The binder covered a mostly helical surface of a bacterial DUF615 domain-containing protein, where exposed hydrophobic side chains lay among charged and polar ones.

Target sequence: MTDTISRSEQKRRLKRIEDTAAELADLTNNDLKVFPGSDEIKREILSIRDLKGGARKRQIKHLAKIMREDSLDAVYDFLQQRKGSQQKIIQLEHEAEHLRDAIINEAMADQERCRQQQRDWEPGWPSPVIEAARRQYPGFDEVGARNAAHQYVRSRNRTYYRELYRIAKAALEQDEIRRRMA

Starting binder sequence: MSEFEKLADKAIKKFEKEGKKGQAKQLAKQKKRALEELKKGSSAKSSKLFLQLFLMMTLLVKKAFKKQ

Backbone model:
């Protein structure tokens, strides 16, 4: 005797659909351009985006009702892929910030050493952080990174702070792309 | 990039052969959008969107070839 869907399993499926509808309410315009759901679902998502409070909750439940009538496998796959890609991008951004800051900290430490030794400070300090970056990220722009860090420490001009971040992030992104193609 | 584009095209055909038309259509949409963002060039917004689409595409491509 094959089992029908139990009452508990029906409740879990409906809860998942409602949770999914709430998640869809937060999709951006760029997300919607590659969203695999029906046009009816897309229109309902657009109607929710400017709602708040009880009106928003009611409209999310309406979206969930529409979704019960549709095959949702592609929508579930899309949301899982989106979540994973967003998490990876946030991780790369945090790693780029850490690399930027590590390089700046080395530059500041070398500037202090030069001051204590009464030497002029130059951008060619010995840098374990940059050496590790060169080994791990073949496209790492060492010259640009040294210059940006040196200029930022000298001037505190945030243009160089942002440039160093951009150099770090480009290296991390290119490494991630390379790893996924291998 | 052209090597990954070819791999994505193979994955699309595999989904179609297996009757997984929704996943084939989704990967095709992601590919089209990723190429559009790549043509826009170097803006920070365009580069982030490209990376997001690329990462999503790699997950679908992996899924296409996992069930052999």
């Amino acid at each position: 005797m094959t089992d029908t869907i139990s009452r508990s399993e029906q409740k879990r499926r409906l809860k998942r659909i409602e949770d999914t509808a709430a998640e869809l309410a937060d999709l951006t315009n760029n997300d919607l351009k590659v969203f695999p759901g029906s046009d009816e679902i897309k229109r309902e998502i657009l109607s929710i985006r400017d709602l708040k409070g009880g009106a928003r909750k009611r409209q999310i439940k309406h979206l969930a009702k529409i979704m019960r009538e549709d095959s949702l496998d592609a929508v579930y796959d899309f949301l899982q892929q989106r979540k994973g890609s967003q998490q990876k991008i946030i991780q790369l951004e945090h790693e780029a910030e850490h690399l930027r800051d590590a390089i700046i900290n080395e530059a500041m430490a070398d500037q202090e050493r030069c001051r204590q030794q009464q030497r002029d400070w130059e951008p060619g300090w010995p840098s374990p952080v940059i050496e590790a970056a060169r080994r791990q990220y073949p496209g790492f722009d060492e010259v640009g990174a040294r210059n940006a860090a040196h200029q930022y420490v000298r001037s505190r001009n945030r243009t160089y702070y942002r440039e160093l971040y951009r150099i770090a992030k480009a290296a991390l992104e290119q490494d991630e792309i390379r790893r996924r193609m291998a | 990039m052209s090597e990954f584009e070819k791999l994505a095209d193979k994955a699309i055909k595999k989904f179609e052969k297996e009757g997984k038309k929704g996943q084939a259509k989704q990967l095709a949409k992601q590919k089209k959008r990723a190429l559009e963002e790549l043509k826009k060039g170097s803006s920070a917004k365009s580069s982030k969107l490209f990376l997001q689409l690329f990462l999503m595409m790699t997950l679908l491509v992996k899924k296409a070839f996992k069930k052999q």

Helix 2 of this 68-residue minibinder lay against target K33, V34 and P36, while helix 3 ran along target D77 to E93 and E173 to M181. All structures and changes in binding were computed, not measured. Each mutant was made from, and compared with, the working design, the best sequence up to that point.

## Mutant 1

Binding after Q30W and K48N was predicted to be far weaker. Binder Q30 had rested on target V34, and K48 had touched target I89 and formed a salt bridge with E93. The mutant could not be placed reliably, so the effects of added bulk and lost charge remained unresolved.

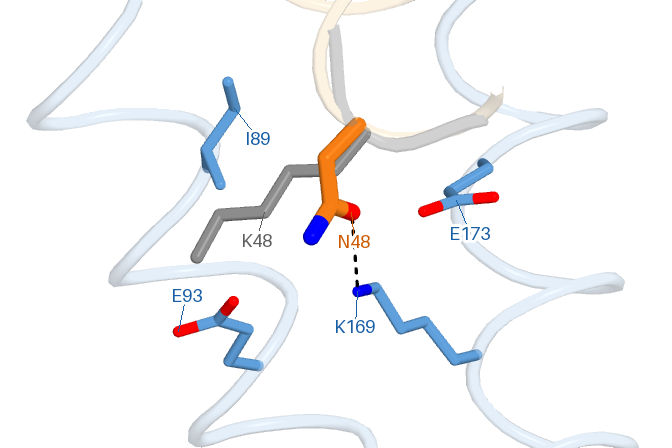
K48N, with the old side chain in gray, the new in orange, and target residues including I89 and E93 in blue. Here and below, any dashes link polar atoms that lie close in one sampled model; the discussion ignores those that don't recur across predictions.

## Mutant 2

F50G and L55R probably left the binder holding the target far less tightly, as modelled. Binder F50 had contacted target I177, and L55 had sat against target S85, K88 and R180. No dependable complex emerged. Arginine may have been repelled by the two basic neighbors, while glycine removed a ring and could have loosened helix 3.

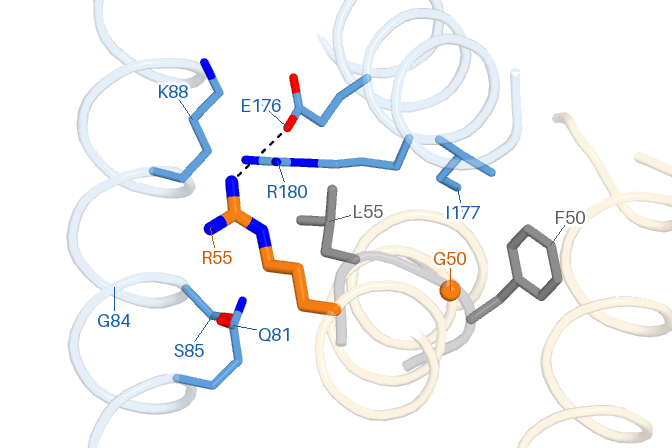
L55R and F50G near target S85, K88, I177 and R180.

## Mutant 3

With L51Y and K63I, predicted affinity fell far below that of the working design. Binder L51 had fitted among target I89, E173 and I177, and K63 had paired with target D77. The new arrangement was uncertain, but tyrosine may have been too large for its site, and isoleucine could not form the salt bridge.

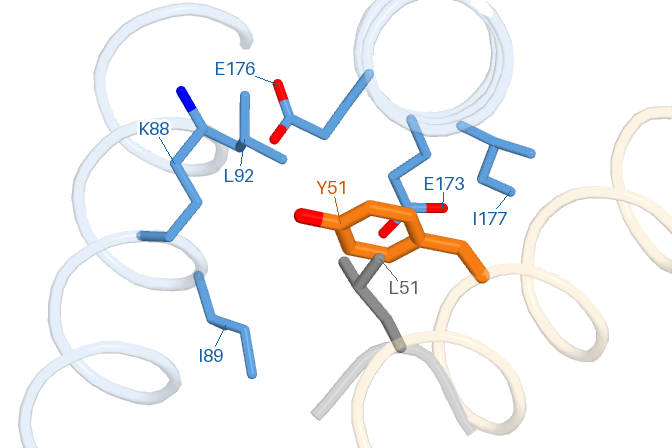
L51Y among target I89, L92, E173 and I177.

## Mutant 4

Owing to Q30W and T58E, the modelled complex weakened greatly. Binder Q30 had touched target V34, and T58 had leaned on and hydrogen-bonded to target R180. Although glutamate can pair with arginine, no trustworthy binding geometry was found. A second loss involving Q30W cast suspicion on the tryptophan without isolating it.

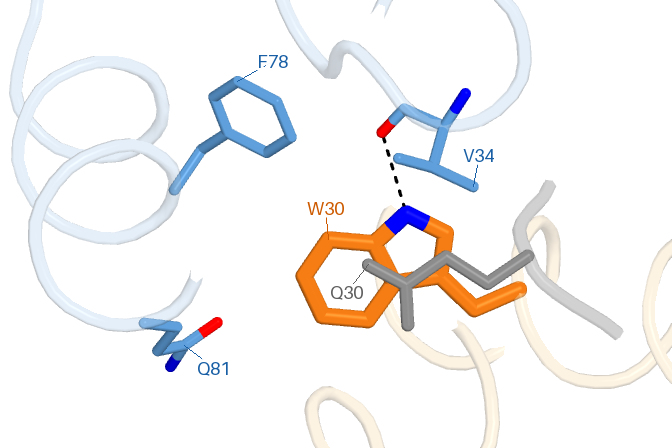
Q30W beside target V34, F78 and Q81.

## Mutant 5

Binding was evaluated for F54W and L60M, which hurt it severely in the prediction. Binder F54 had covered target I177, R180 and M181, and L60 had met target Q81. Both replacements were hydrophobic, suggesting a problem of shape, though the structure was too uncertain to show one.

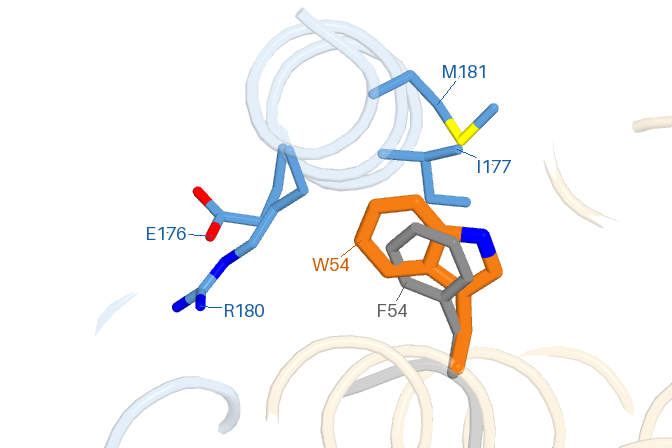
F54W beside target I177, R180 and M181.

## Mutant 6

The Q23H and L59G mutations seemed to help predicted binding greatly, and both entered the working design. Binder Q23 had only grazed target D77, whereas H23 hydrogen-bonded to it and lay against target D73 and A74. Histidine offers a flat ring and a hydrogen-bond donor, which plausibly suited this acidic patch. Binder G59 gave up most of the leucine's contact with target Q81.

Elsewhere, binder K25 reached target P36 and the G37 backbone, binder Q26 gained target F78, and binder L53 lost target V34. The new contacts pointed toward H23, but removing the leucine may also have let the binder settle.

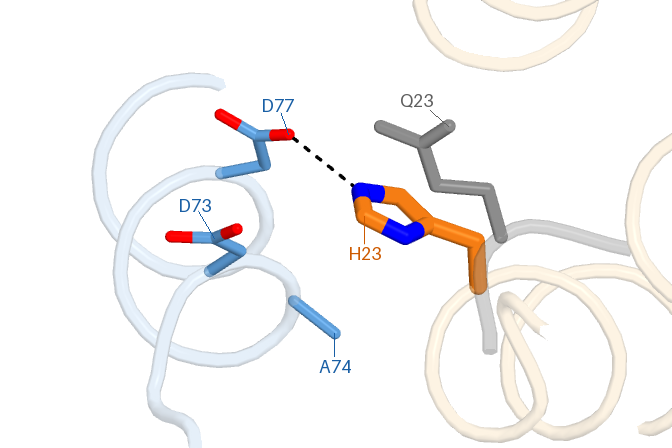
Q23H beside target D73, A74 and D77.

## Mutant 7

Computed binding after R33V and F54Y was weaker. Binder V33 still touched target K33 and V34 but lacked the arginine's hydrogen bond to target N30. Binder Y54 kept target I177 and M181 and bonded to the I177 backbone, yet lost R180. The new hydrogen bond apparently did not offset the losses.

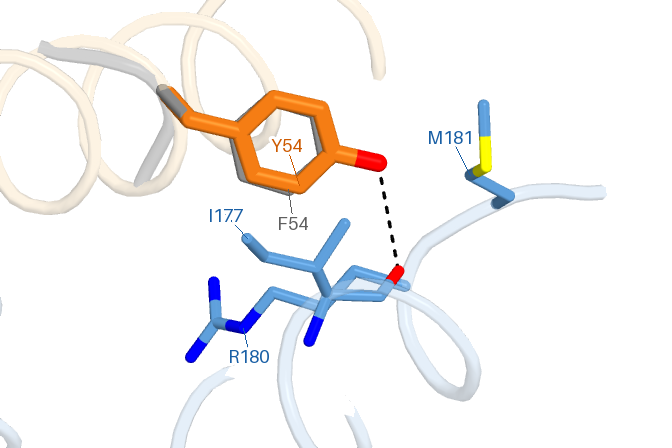
F54Y beside target I177, R180 and M181.

## Mutant 8

H23D and L35F were expected to leave the binder attached far less tightly. Binder D23 lost the histidine's contacts with target D73, A74 and D77, and binder K25 and Q26 lost their recently gained contacts. Binder position 35 had no lasting contact before or after. Repulsion between aspartates was a likely cause, although F35 could have disturbed the binder's fold.

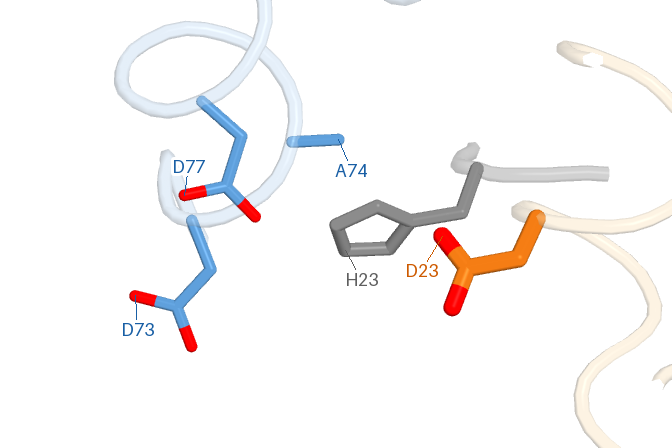
H23D near target D73, A74 and D77.

## Mutant 9

With R33Q and L51I, predicted affinity was neither clearly raised nor lowered, and neither mutation was kept. Binder Q33 only brushed target N30, K33 and V34, giving up a hydrogen bond but also removing a positive charge near target K33. Binder I51 retained target I89, E173 and I177, as suited an aliphatic residue of leucine's size.

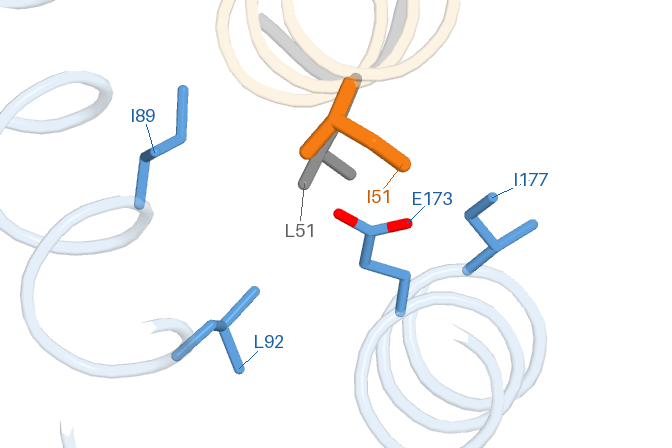
L51I among target I89, L92, E173 and I177.

## Mutant 10

Owing to Q26M and K29D, the modelled complex strengthened, and both mutations joined the working design. Binder M26 kept target P36 and F78 and added A74, a nonpolar set that probably suited methionine better than glutamine. Binder D29 stayed on target V34 without the lysine's hydrogen bond to the F35 backbone. Binder H23 gained packing against target D77, while binder K25 released target P36 and G37. Neither mutation was tested alone.

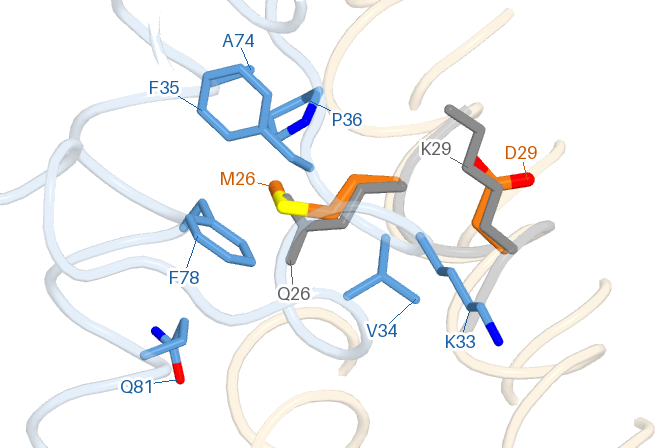
Q26M and K29D near target V34, F35, P36, A74 and F78.

## Mutant 11

Binding was computed for G22W and Q52D, which hurt it greatly. Binder G22 had been marginally in touch with target P36 and A74, whereas W22 skimmed target K33. Binder D52 kept little of the glutamine's contact with target I89. The binder shifted, pulling H23 from its patch and bringing binder E3 into a salt bridge with target R178. Tryptophan may have lacked room, or aspartate may have suited the nonpolar contact poorly.

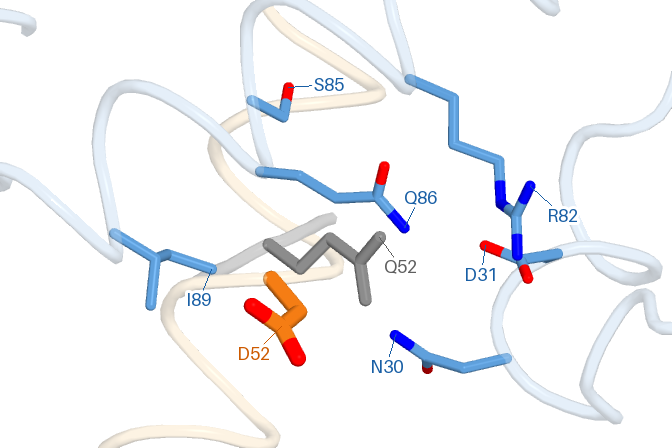
Q52D near target N30, D31, S85 and I89.

## Mutant 12

The R33E and T58S mutations seemed to do little to predicted binding. Binder E33 remained against target K33 and V34, and binder S58 against target R180, but the hydrogen bonds to target N30 and R180 disappeared. Either those bonds mattered little or relief of charge repulsion at target K33 compensated.

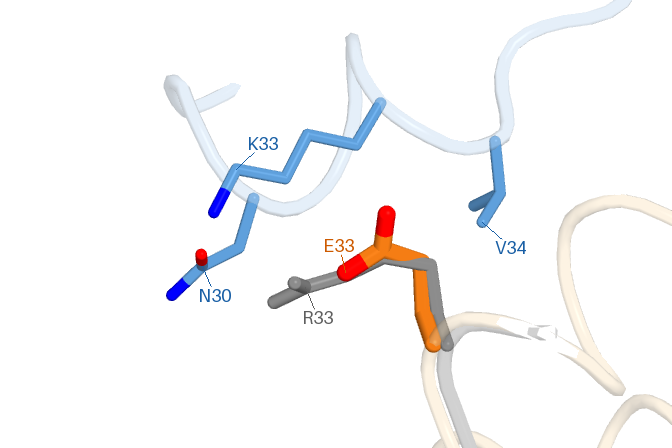
R33E beside target N30, K33 and V34.

## Mutant 13

Predicted binding after D29L and L49I was about the same. Binder L29 contacted target V34 as the aspartate had, while binder I49 drew back from target N30. Binder K25 regained target P36 and G37, and binder Q52 hydrogen-bonded to target S85, without net benefit.

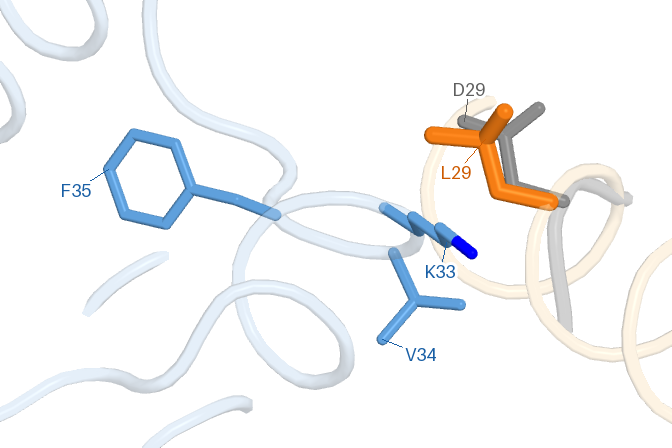
D29L beside target K33, V34 and F35.

## Mutant 14

D29L and E37Q probably left the binder bound about as tightly, as modelled. Binder L29 again met target V34 and binder K25 recovered the same contacts, while binder position 37 stayed off the interface. A hydrophobic side chain at binder position 29 thus appeared to offer no advantage.

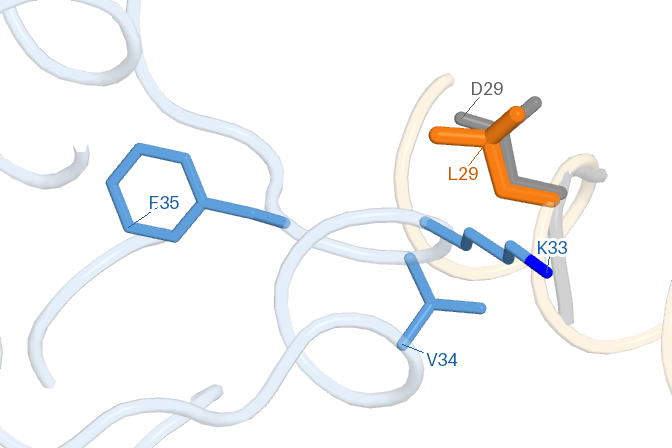
D29L with target K33, V34 and F35.

## Mutant 15

With L7K and Q52H, computed affinity stayed near that of the working design. Binder position 7 made no persistent contact either way. Binder H52 kept target I89, reached R82 and hydrogen-bonded to S85, but binder M56 lost target F78, perhaps cancelling the gain.

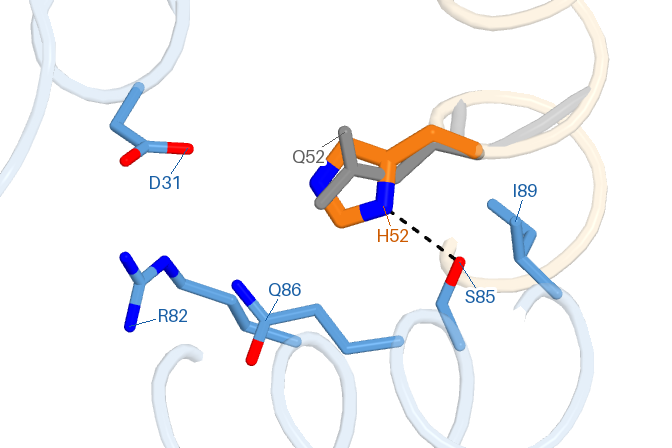
Q52H near target R82, S85 and I89.

## Mutant 16

Following R33E and K48Y, the modelled complex held about as well as before. Binder E33 again kept target K33 and V34 without bonding to N30. Binder Y48 exchanged the salt bridge to target E93 for packing against I89, suggesting that this ion pair was replaceable.

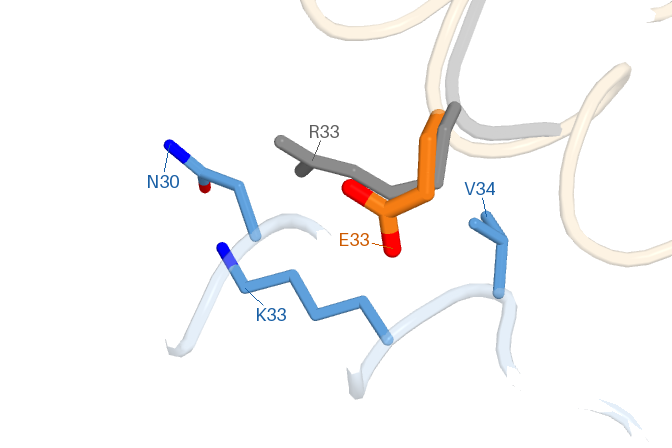
R33E with target N30, K33 and V34.

## Mutant 17

Binding was predicted for D29L and Q52H, which neither helped nor hurt appreciably. Binder L29 stayed on target V34, and binder K25 returned to target P36 and G37. Binder H52 traded target I89 for R82 and hydrogen bonds to S85. Such polar contacts may only have repaid the cost of displacing water.

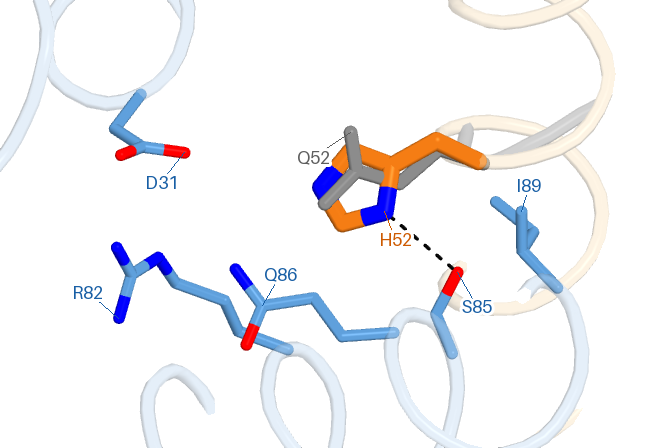
Q52H with target R82, S85, Q86 and I89.

## Mutant 18

The H23E and R33L mutations seemed to hurt predicted binding. Binder E23 still touched target A74 and D77, but lost D73 and replaced the hydrogen bond to D77 with a close approach of like charges. Binder L33 kept target K33 and V34 but not N30. Because losing the N30 bond had been tolerated before, the acid at binder position 23 was the likelier cause.

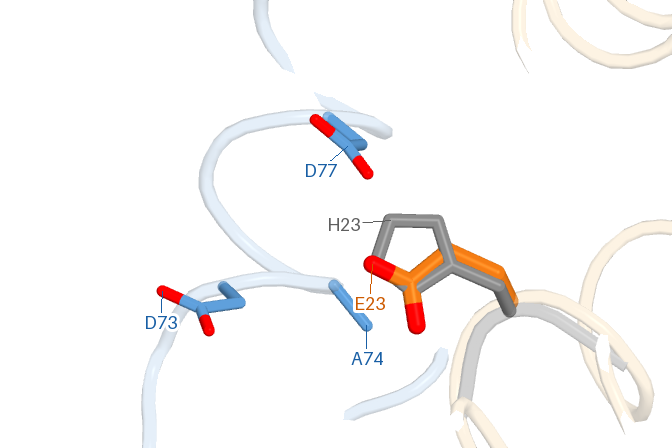
H23E beside target D73, A74 and D77.

## The final design and the target's preferences

The best design carried Q23H, Q26M, K29D and L59G. It was predicted to bind far better than the start, with a confidently modelled interface.

Final binder sequence: MSEFEKLADKAIKKFEKEGKKGHAKMLADQKKRALEELKKGSSAKSSKLFLQLFLMMTGLVKKAFKKQ

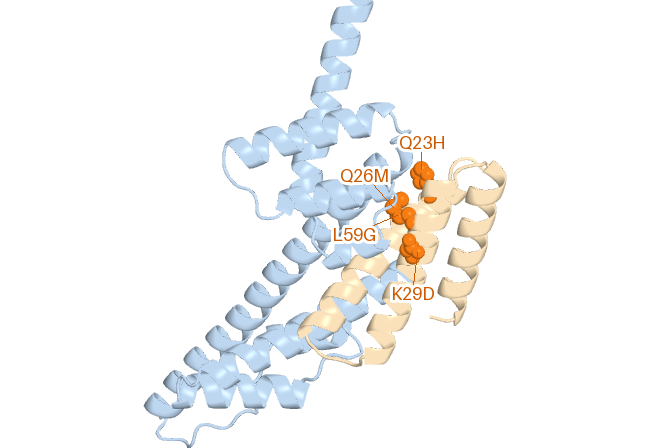
The final complex, with the target pale blue, the binder pale orange and the side chains that differ from the start as orange spheres.

On binder helix 2, the predictions favored histidine at position 23, facing target D73, A74 and D77, and methionine at 26, facing target P36, A74 and F78, although each arrived with a second mutation. On helix 3, they favored keeping a hydrophobic face: leucine or isoleucine at 51, phenylalanine at 54 and leucine at 55, which together covered target I89, I177, R180 and M181. Binder M56, never varied, extended that face to target F78, Q81 and R82. Binder positions 29, 33, 48, 49, 52 and 58 accepted some substitutions, and extra hydrogen bonds there brought no clear gain.

The predictions disfavored acids at binder position 23, larger aromatics at 22, 30, 51 and 54, and arginine at 55 combined with glycine at 50. Aliphatic residues at 33 and acids at 52 or 58 also appeared only in poorer mutants. Because all mutations came in pairs, these cautions remained inferences, with the clearest chemical case against placing a negative charge beside target D73 and D77.